Design review of a nanobody against an Escherichia UspA domain-containing protein

Target, a UspA domain-containing protein from Escherichia: MYRNIVIPVNVFSRDDREQAFFHAQFFANVSSGHVHLLGFIPEYLRVLERGYISDMHRFKEALRGQAVCRLAHIAEQLVLPEGFIHTYVHFGTLPEGIKELAEQQLADVIVLGATQELGFIDMLRQFSVPLLVI

Starting nanobody: EVQLVESGGGVVQPGGSLRLSCAASGFTFDSFIMYWYRQAAGIERELIARIHHDGSAVYVDSVKGRFTISRDNSENTMYLQMNSLRAEDTGLYYCAAHDAGKPRLVDDLYWGQGTLVTVSS

This is the structural model for those sequences.
């Protein structure tokens, strides 16, 4: 029974959402489940890795502002009852964010898009939450 | 200003019961996801239960069937009914909260100060 579903979303990309959203909202609707959108921002990690920005706090806050707006718009693409879609902005690595949110929300399943980087999937398999790659 | 105040902790014998309360203020309680965490001596806080605005609750396996999380939105209060208590349930119990209506950081929870539960003979 899928009552808490985690879906990672690359906030500044338009790729690979349609199938993940279709299946996730179907499972949530039949289970009266909640969808938790984890908005991740790989652009922040690339800048941090390069060490190029002197004011990382200001840069992060600017990205946060943009990410909040984009994620709210992305969330409108899901058709679920009011209060059943939850959004989160995450600046860390994707596996870290997935694990943290899934533990916090006691997720039943994590839904990944087929075009997402899957190099971390073995690390996530050690985590007891089922993965669905679509 | 968001404030969370726990109460109801105490000393109880194994097999006994306690009811914890978390009084909330400074926010629209109905729109928040509420949590109970506990911290035993020498270990990190662990989630034990979560309740959404609609009363939907989930529990970690170690407390399923023994603990019940609930909320009274008219009183801005969350509860944890703890039955069949065991020595391993001893610890500090924390109330925590997330705003359900806005995008938020995963690790940006509001926290209470904790209430101590001791299960001993």
């Amino acid at each position: 029974m899928y009552r808490n579903i985690v879906i990672p979303v690359n906030v500044f990309s338009r790729d690979d959402r349609e199938q993940a959203f279709f299946h996730a909202q179907f499972f949530a609707n039949v289970s009266s489940g909640h969808v938790h959108l984890l908005g991740f921002i790989p652009e922040y990690l690339r800048v941090l890795e390069r060490g190029y920005i002197s004011d990382m706090h200001r840069f992060k806050e600017a990205l946060r502002g943009q990410a909040v707006c984009r994620l709210a718009h992305i969330a409108e693409q899901l058709v679920l009852p009011e209060g059943f879609i939850h959004t989160y902005v995450h600046f860390g690595t994707l596996p870290e964010g997935i694990k943290e949110l899934a533990e916090q929300q006691l997720a039943d399943v994590i839904v990944l898009g087929a075009t997402q980087e899957l190099g971390f999937i073995d690390m996530l398999r050690q985590f007891s939450v089922p993965l669905l790659v679509i | 200003e968001v404030q969370l105040v726990e109460s109801g902790g105490g000393v109880v014998q194994p097999g006994g019961s306690l009811r914890l309360s978390c009084a909330a203020s400074g926010f629209t309680f109905d729109s928040f996801i509420m949590y109970w965490y506990r911290q035993a001596a020498g270990i990190e806080r662990e989630l034990i239960a979560r309740i959404h605005h609609d009363g939907s609750a989930v529990y970690v396996d170690s407390v399923k069937g023994r603990f019940t999380i609930s909320r009274d939105n008219s009183e801005n209060t969350m509860y944890l009914q703890m039955n069949s208590l065991r020595a391993e349930d001893t610890g500090l119990y924390y109330c925590a909260a997330h705003d359900a209506g806005k995008p938020r950081l995963v690790d940006d929870l509001y926290w209470g100060q904790g209430t101590l539960v001791t299960v001993s003979s």

The site on the target combined strand residues, including Asn4, His34, His36, Leu38 and His86 to His90, with helical residues, including Arg64, Val68, Gly97, Glu100, Leu101, Gln104 and Gln105. Numbering is sequential along each chain and follows no antibody scheme. All structures and binding outcomes here came from a model, and none was measured.

Each round was compared with the reference, meaning the best design up to that point. The first reference was the starting nanobody, which the model could not place reliably on the target.

Round 1 made Leu105Arg in the binder's CDR3: a worse binder, by prediction. A hydrophobic side chain became a charged one, but neither version had a dependable pose, so no contact could explain the result. The change was dropped.

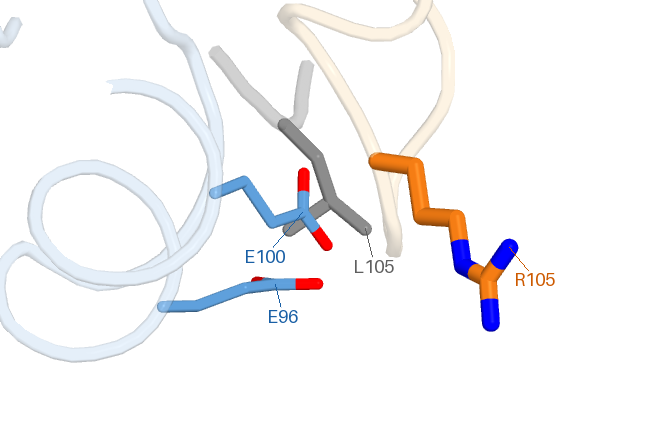
Leu105Arg near target Glu96 and Glu100, with the old binder laid onto the new pose, the old side chain in gray, the new one in orange and target residues in blue. Only one of the repeated predictions is pictured each time, with dashes for its possible hydrogen bonds; the discussion ignores those that don't recur across predictions.

Round 2 evaluated His98Glu with Pro103Val, both in CDR3, and the result was predicted to bind more loosely than the reference. The pair added an acid and removed a proline's constraint on the backbone. Placement remained uncertain, leaving the cause unknown, and neither change was kept.

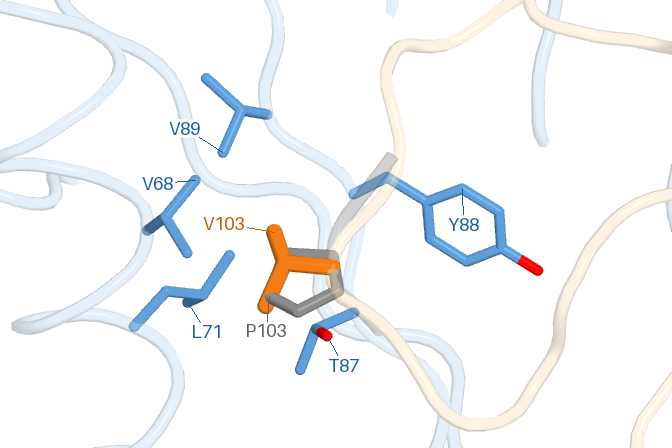
Pro103Val with target Val68, Leu71, Thr87, Tyr88 and Val89.

In round 3, Val58Asn in CDR2 with Val106Ile in CDR3 gave a prediction of far better binding, and a well-defined pose appeared. Binder Ile106 nestled among target Leu38, Tyr88, Gly97, Glu100 and Leu101, with a backbone hydrogen bond to target Gln104. Binder Asn58 hydrogen-bonded to target Asn4 and lay against target Leu106. The longer hydrocarbon plausibly suited the largely nonpolar pocket between strands and helix, while the amide offered a bond that valine's side chain could not. This round did not separate their contributions, and both entered the reference.

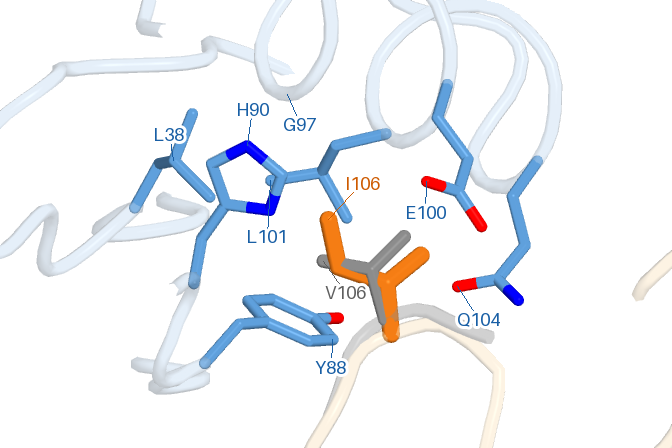
Val106Ile among target Leu38, Tyr88, Gly97, Glu100, Leu101 and Gln104.

Round 4 combined Pro103Val and Asp107Asn in CDR3: essentially no change in predicted binding. Binder Pro103 had rested against target Val68 and Thr87, and valine also reached Tyr88 and Val89. Binder Asn107 only grazed target Glu100, removing the close approach of like charges made by aspartate. Both shifts looked helpful, so the contacts did not explain the flat result. The reference stayed.

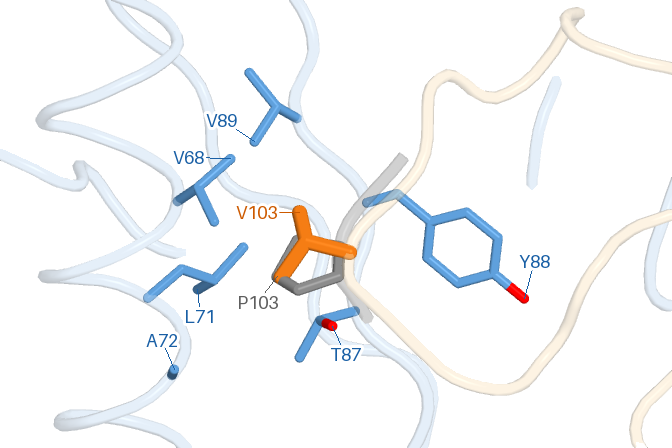
Pro103Val beside target Val68, Leu71, Ala72 and Thr87 to Val89.

Round 5 tested Arg50Met in CDR2 with His98Phe in CDR3, and the variant was modelled as a far looser binder than the reference. Binder Arg50 had leaned on target Gln105, while binder His98 had only brushed target Tyr88 and Gln104. With both polar side chains made hydrophobic, the pose became uncertain. Either change could have been responsible, and both were discarded.

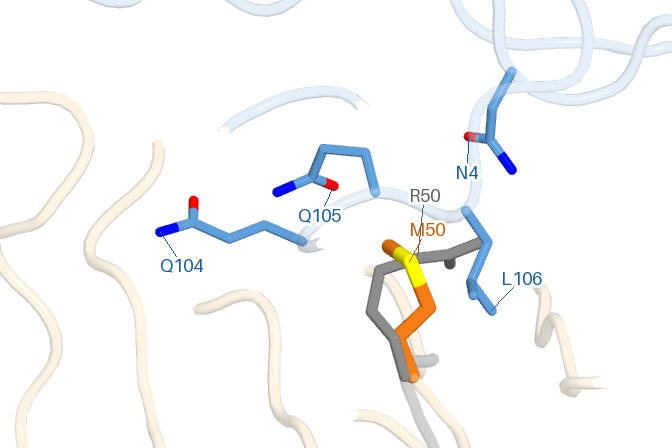
Arg50Met with target Asn4, Gln104, Gln105 and Leu106.

Modelling Ile106Pro in round 6 suggested far poorer binding. Isoleucine had occupied the pocket by target Leu38 and Leu101, whereas the proline variant could not be placed reliably. Proline reaches less far, restricts the backbone and lacks an amide hydrogen, so it probably disturbed the packing and perhaps the backbone bond to target Gln104. Ile106 was retained.

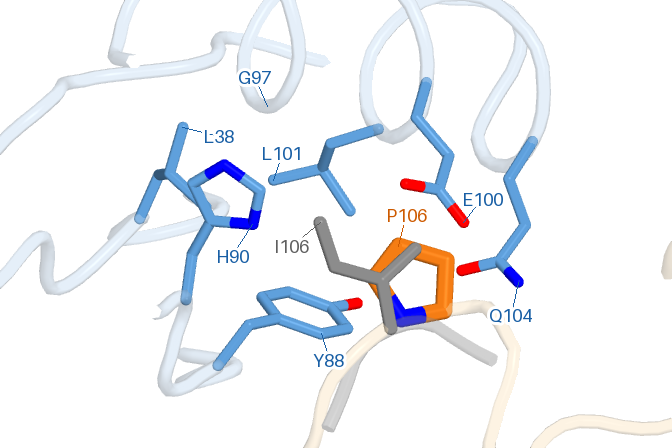
Ile106Pro laid onto the earlier design's pose, with target Leu38, Tyr88, Leu101 and Gln104.

Round 7 paired Asp54Tyr in CDR2 with Pro103Thr in CDR3: a better binder in the prediction. Binder Tyr54 preserved aspartate's hydrogen bond to target His34 and its contact with Phe84, and added packing against His34. Binder Thr103 kept proline's contacts with target Val68 and Thr87, reached Tyr88 and hydrogen-bonded to Thr87. Threonine's methyl and hydroxyl groups seemed well matched to that mixed surface.

Elsewhere, binder Arg50 gained hydrogen bonds to target Asn4 and Gln105, and binder Arg104 gained one to target Gln104. Binder Ile33 and Tyr35 lost packing against target His86 and Gln104, respectively, and binder His52 lost its bond to target His34. Neither change could be credited alone, and both were carried forward.

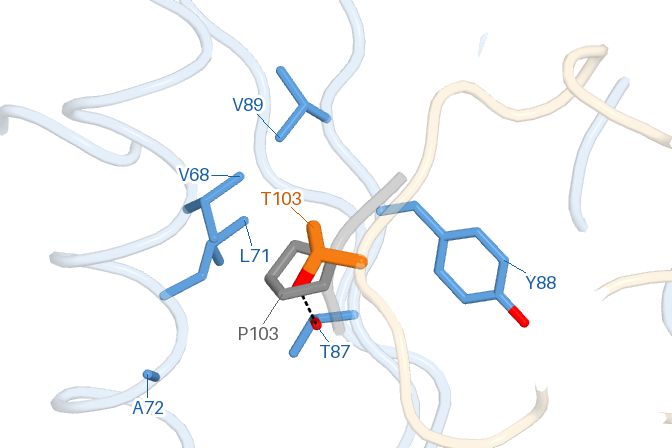
Pro103Thr with target Val68, Leu71, Ala72 and Thr87 to Val89.

Round 8 evaluated the reversion Ile106Val, and the resulting nanobody was expected to bind more loosely than the reference. Valine still touched target Glu100 and Leu101, kept the backbone bond to Gln104 and added a main-chain bond with Val89. However, it no longer reached target Leu38, Tyr88 or Gly97. This isolated a benefit from isoleucine's extra carbon, most likely fuller occupation of the pocket, and Ile106 stayed.

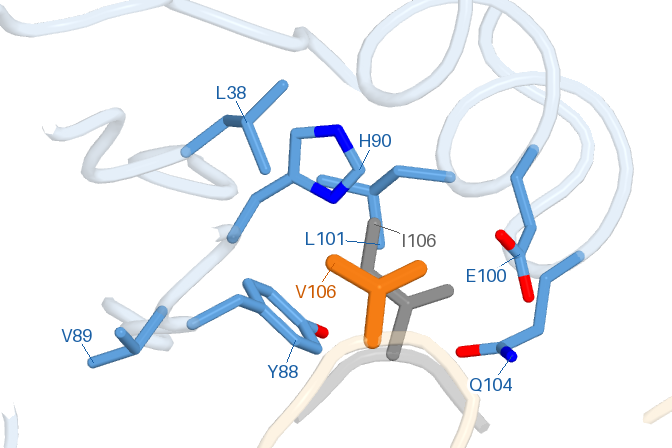
Ile106Val among target Leu38, Tyr88, Val89, Glu100, Leu101 and Gln104.

In round 9, the calculation for Tyr35His in CDR1 with Thr103Asp in CDR3 pointed to far poorer binding. Binder Tyr35 had hydrogen-bonded to target Gln105, and binder Thr103 to target Thr87, but the variant had no trustworthy pose. Burying a charge beside target Val68 and Tyr88 was a plausible cost, although the aspartate was not tested alone. Both changes were dropped.

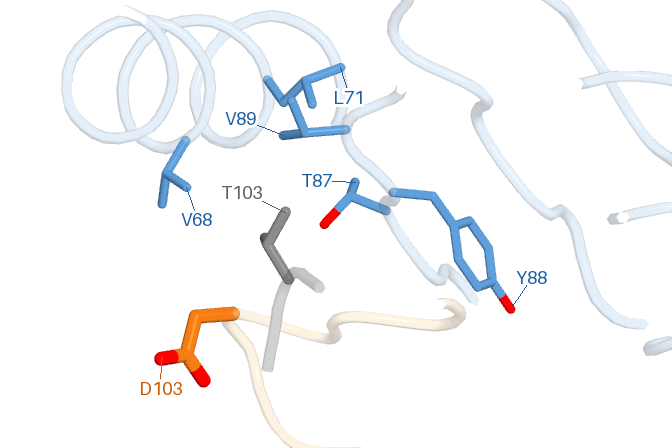
Thr103Asp laid onto the earlier design's pose, near target Val68, Leu71 and Thr87 to Val89.

Round 10 joined Tyr35His to Arg50Asn: about the same predicted binding. The shorter binder His35 lost tyrosine's bond to target Gln105 and only skimmed the surface. Binder Asn50 traded arginine's bonds to target Asn4 and Gln105 for one to the backbone of target Gln104. Possibly in compensation, binder Asn58 gained bonds to target Arg3 and Asn4, and binder Asp107 no longer sat close to target Glu100. Tolerance of His35 here made Asp103 the likelier problem in round 9. The reference was unchanged.

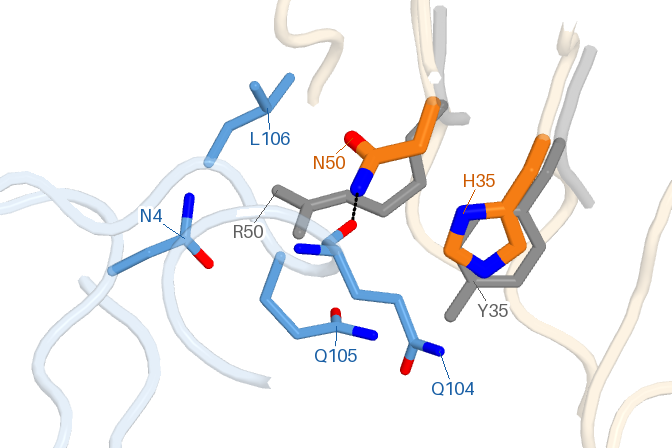
Arg50Asn and Tyr35His with target Asn4, Gln104, Gln105 and Leu106.

Round 11 examined His52Phe in CDR2, and the result was computed to bind more tightly than the reference. Histidine had contacted only target His34, whereas phenylalanine spread across His34, His36 and His86. The larger, less polar ring apparently covered this histidine cluster well enough to outweigh lost packing between binder Arg50 and target Gln105. Phe52 joined the reference.

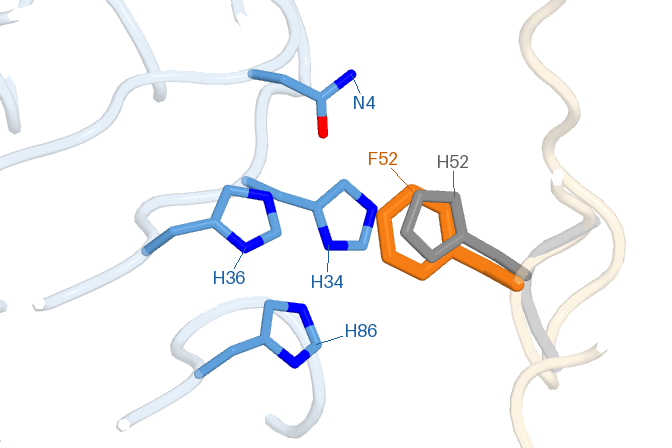
His52Phe with target Asn4, His34, His36 and His86.

Modelling Ile106Pro on this reference in round 12 suggested far poorer binding. Isoleucine's seat against target Leu38, Gly97, Glu100 and Leu101 again gave way to an uncertain pose. The changes adopted since round 6 evidently could not offset proline's shape and backbone restrictions, and it was rejected.

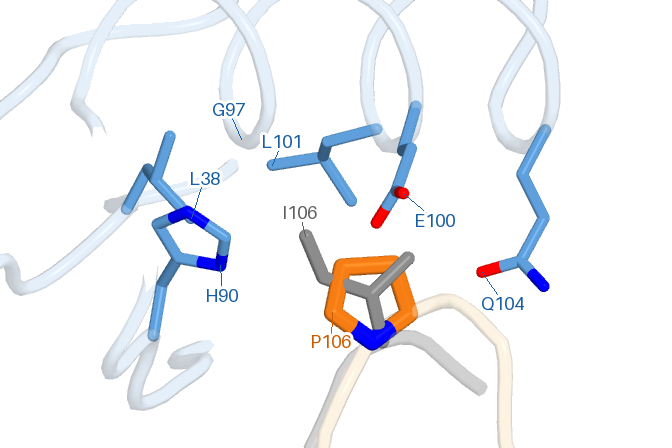
Ile106Pro with target Leu38, His90, Gly97, Glu100, Leu101 and Gln104.

Round 13 made Ile33Val in CDR1 and Ile106Thr in CDR3: a far worse binder, as modelled. Binder Ile33 had only a glancing contact with target His86, and valine had no consistent partner. Binder Thr106 touched target Tyr88 and Leu101, hydrogen-bonded to Glu100 and kept the backbone bond to Gln104, but lost Leu38 and Gly97. A smaller, polar residue underfilling the pocket would agree with round 8, though a cost from Val33 could not be excluded. Neither was kept.

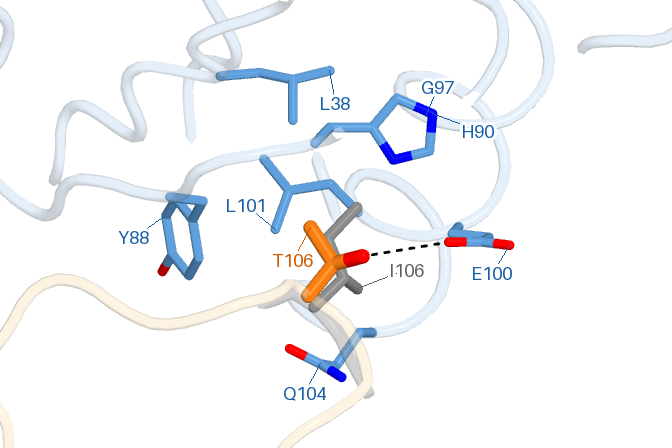
Ile106Thr among target Leu38, Tyr88, Gly97, Glu100, Leu101 and Gln104.

Round 14 evaluated Arg104Trp in CDR3, and the variant was predicted to bind far more loosely than the reference. Tryptophan preserved the contact with target Tyr88 and the main-chain bond with Val89, but lost arginine's hydrogen bond to target Gln104. A flexible, charged side chain may have bridged strand and helix in a way that a rigid ring could not, although the contacts only partly explained so large a drop. Arg104 remained.

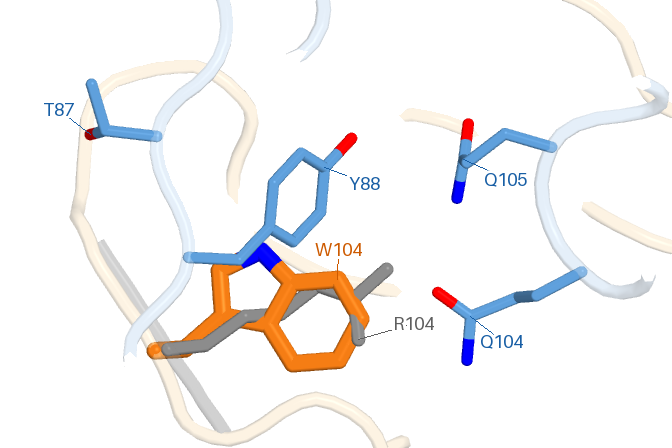
Binder Arg104Trp with target Thr87, Tyr88, Gln104 and Gln105.

In round 15, modelling Asn58Lys in CDR2 with Leu109Ser in CDR3 indicated far poorer binding. Binder Asn58 had by then only lightly touched target Asn4 and Leu106, as binder Leu109 had target Gln104, yet the variant could not be placed with confidence. Such marginal contacts did not account for the loss, and the pair was discarded.

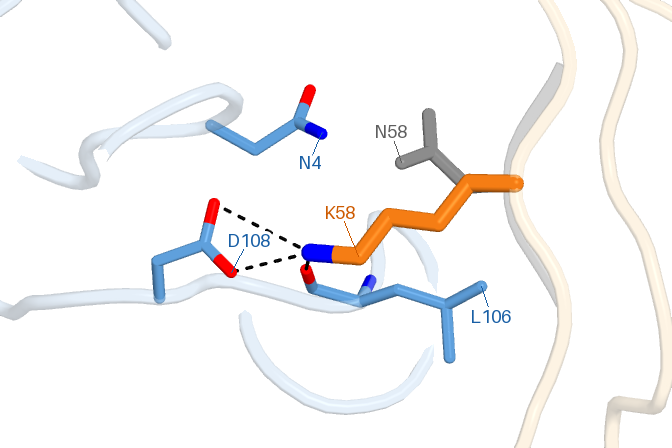
Asn58Lys near target Asn4, Leu106 and Asp108.

Round 16 made Phe52Ile: a worse binder, by prediction. Isoleucine held on to target His34 but lost His36 and His86, and new contacts from binder Tyr35, Arg50 and Ser56 did not make up the difference. Since histidine had also fared less well here, the position appeared to favor a side chain both aromatic and nonpolar. Phe52 was retained.

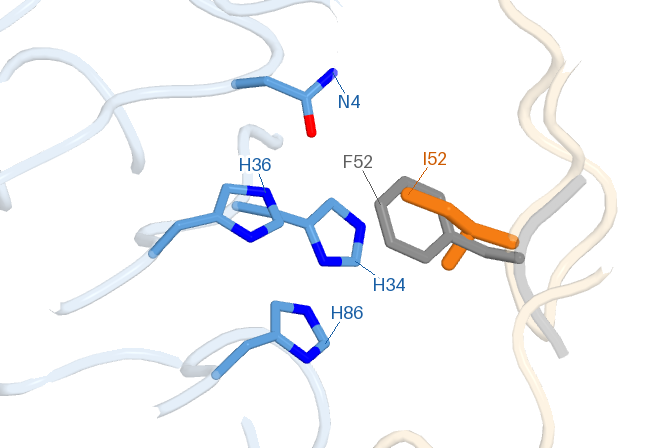
Phe52Ile with target Asn4, His34, His36 and His86.

The best design overall came from round 11 and carried His52Phe, Asp54Tyr, Val58Asn, Pro103Thr and Val106Ile. It had a confidently modelled interface and was predicted to bind far better than the start.

Final nanobody: EVQLVESGGGVVQPGGSLRLSCAASGFTFDSFIMYWYRQAAGIERELIARIFHYGSANYVDSVKGRFTISRDNSENTMYLQMNSLRAEDTGLYYCAAHDAGKTRLIDDLYWGQGTLVTVSS

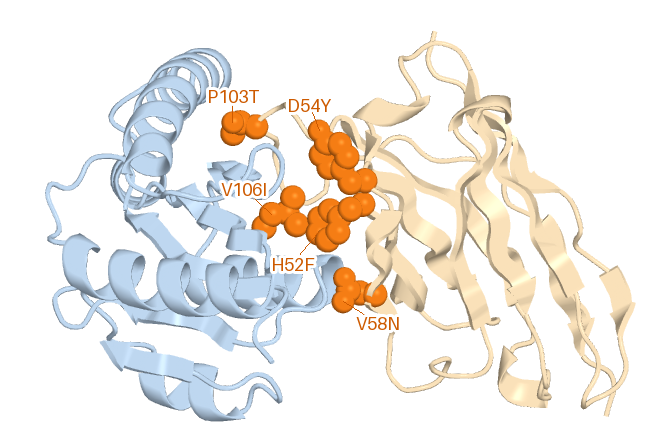
The whole final complex, with the target in pale blue, the binder in pale orange and side chains that differ from the start as orange spheres.

The predictions favored an interface built on binder residues 103 to 106. Position 106 did best with isoleucine reaching target Leu38 and Leu101, and position 104 with arginine lying against target Tyr88 and bonding to target Gln104. Threonine at 103 suited the surface around target Thr87, though its gain was shared with binder Tyr54. Binder Leu105 supplied a hydrophobic side chain against target Arg64, Val89 and Phe91. Outside CDR3, the clearest preference was for binder Phe52 across the target's histidines. Binder Tyr35 and Arg50 bonded to target Gln105 but tolerated joint replacement by other polar residues.

The predictions argued against proline or valine at binder position 106, tryptophan at 104, isoleucine at 52 and, on the starting design, arginine at 105. Paired changes also cast doubt on binder Thr106, Asp103, Met50 with Phe98, and Lys58 with Ser109. Overall, they favored a well-filled hydrophobic pocket, a nonpolar aromatic ring over the histidine cluster, and hydrogen-bonding partners for target Thr87 and Gln104.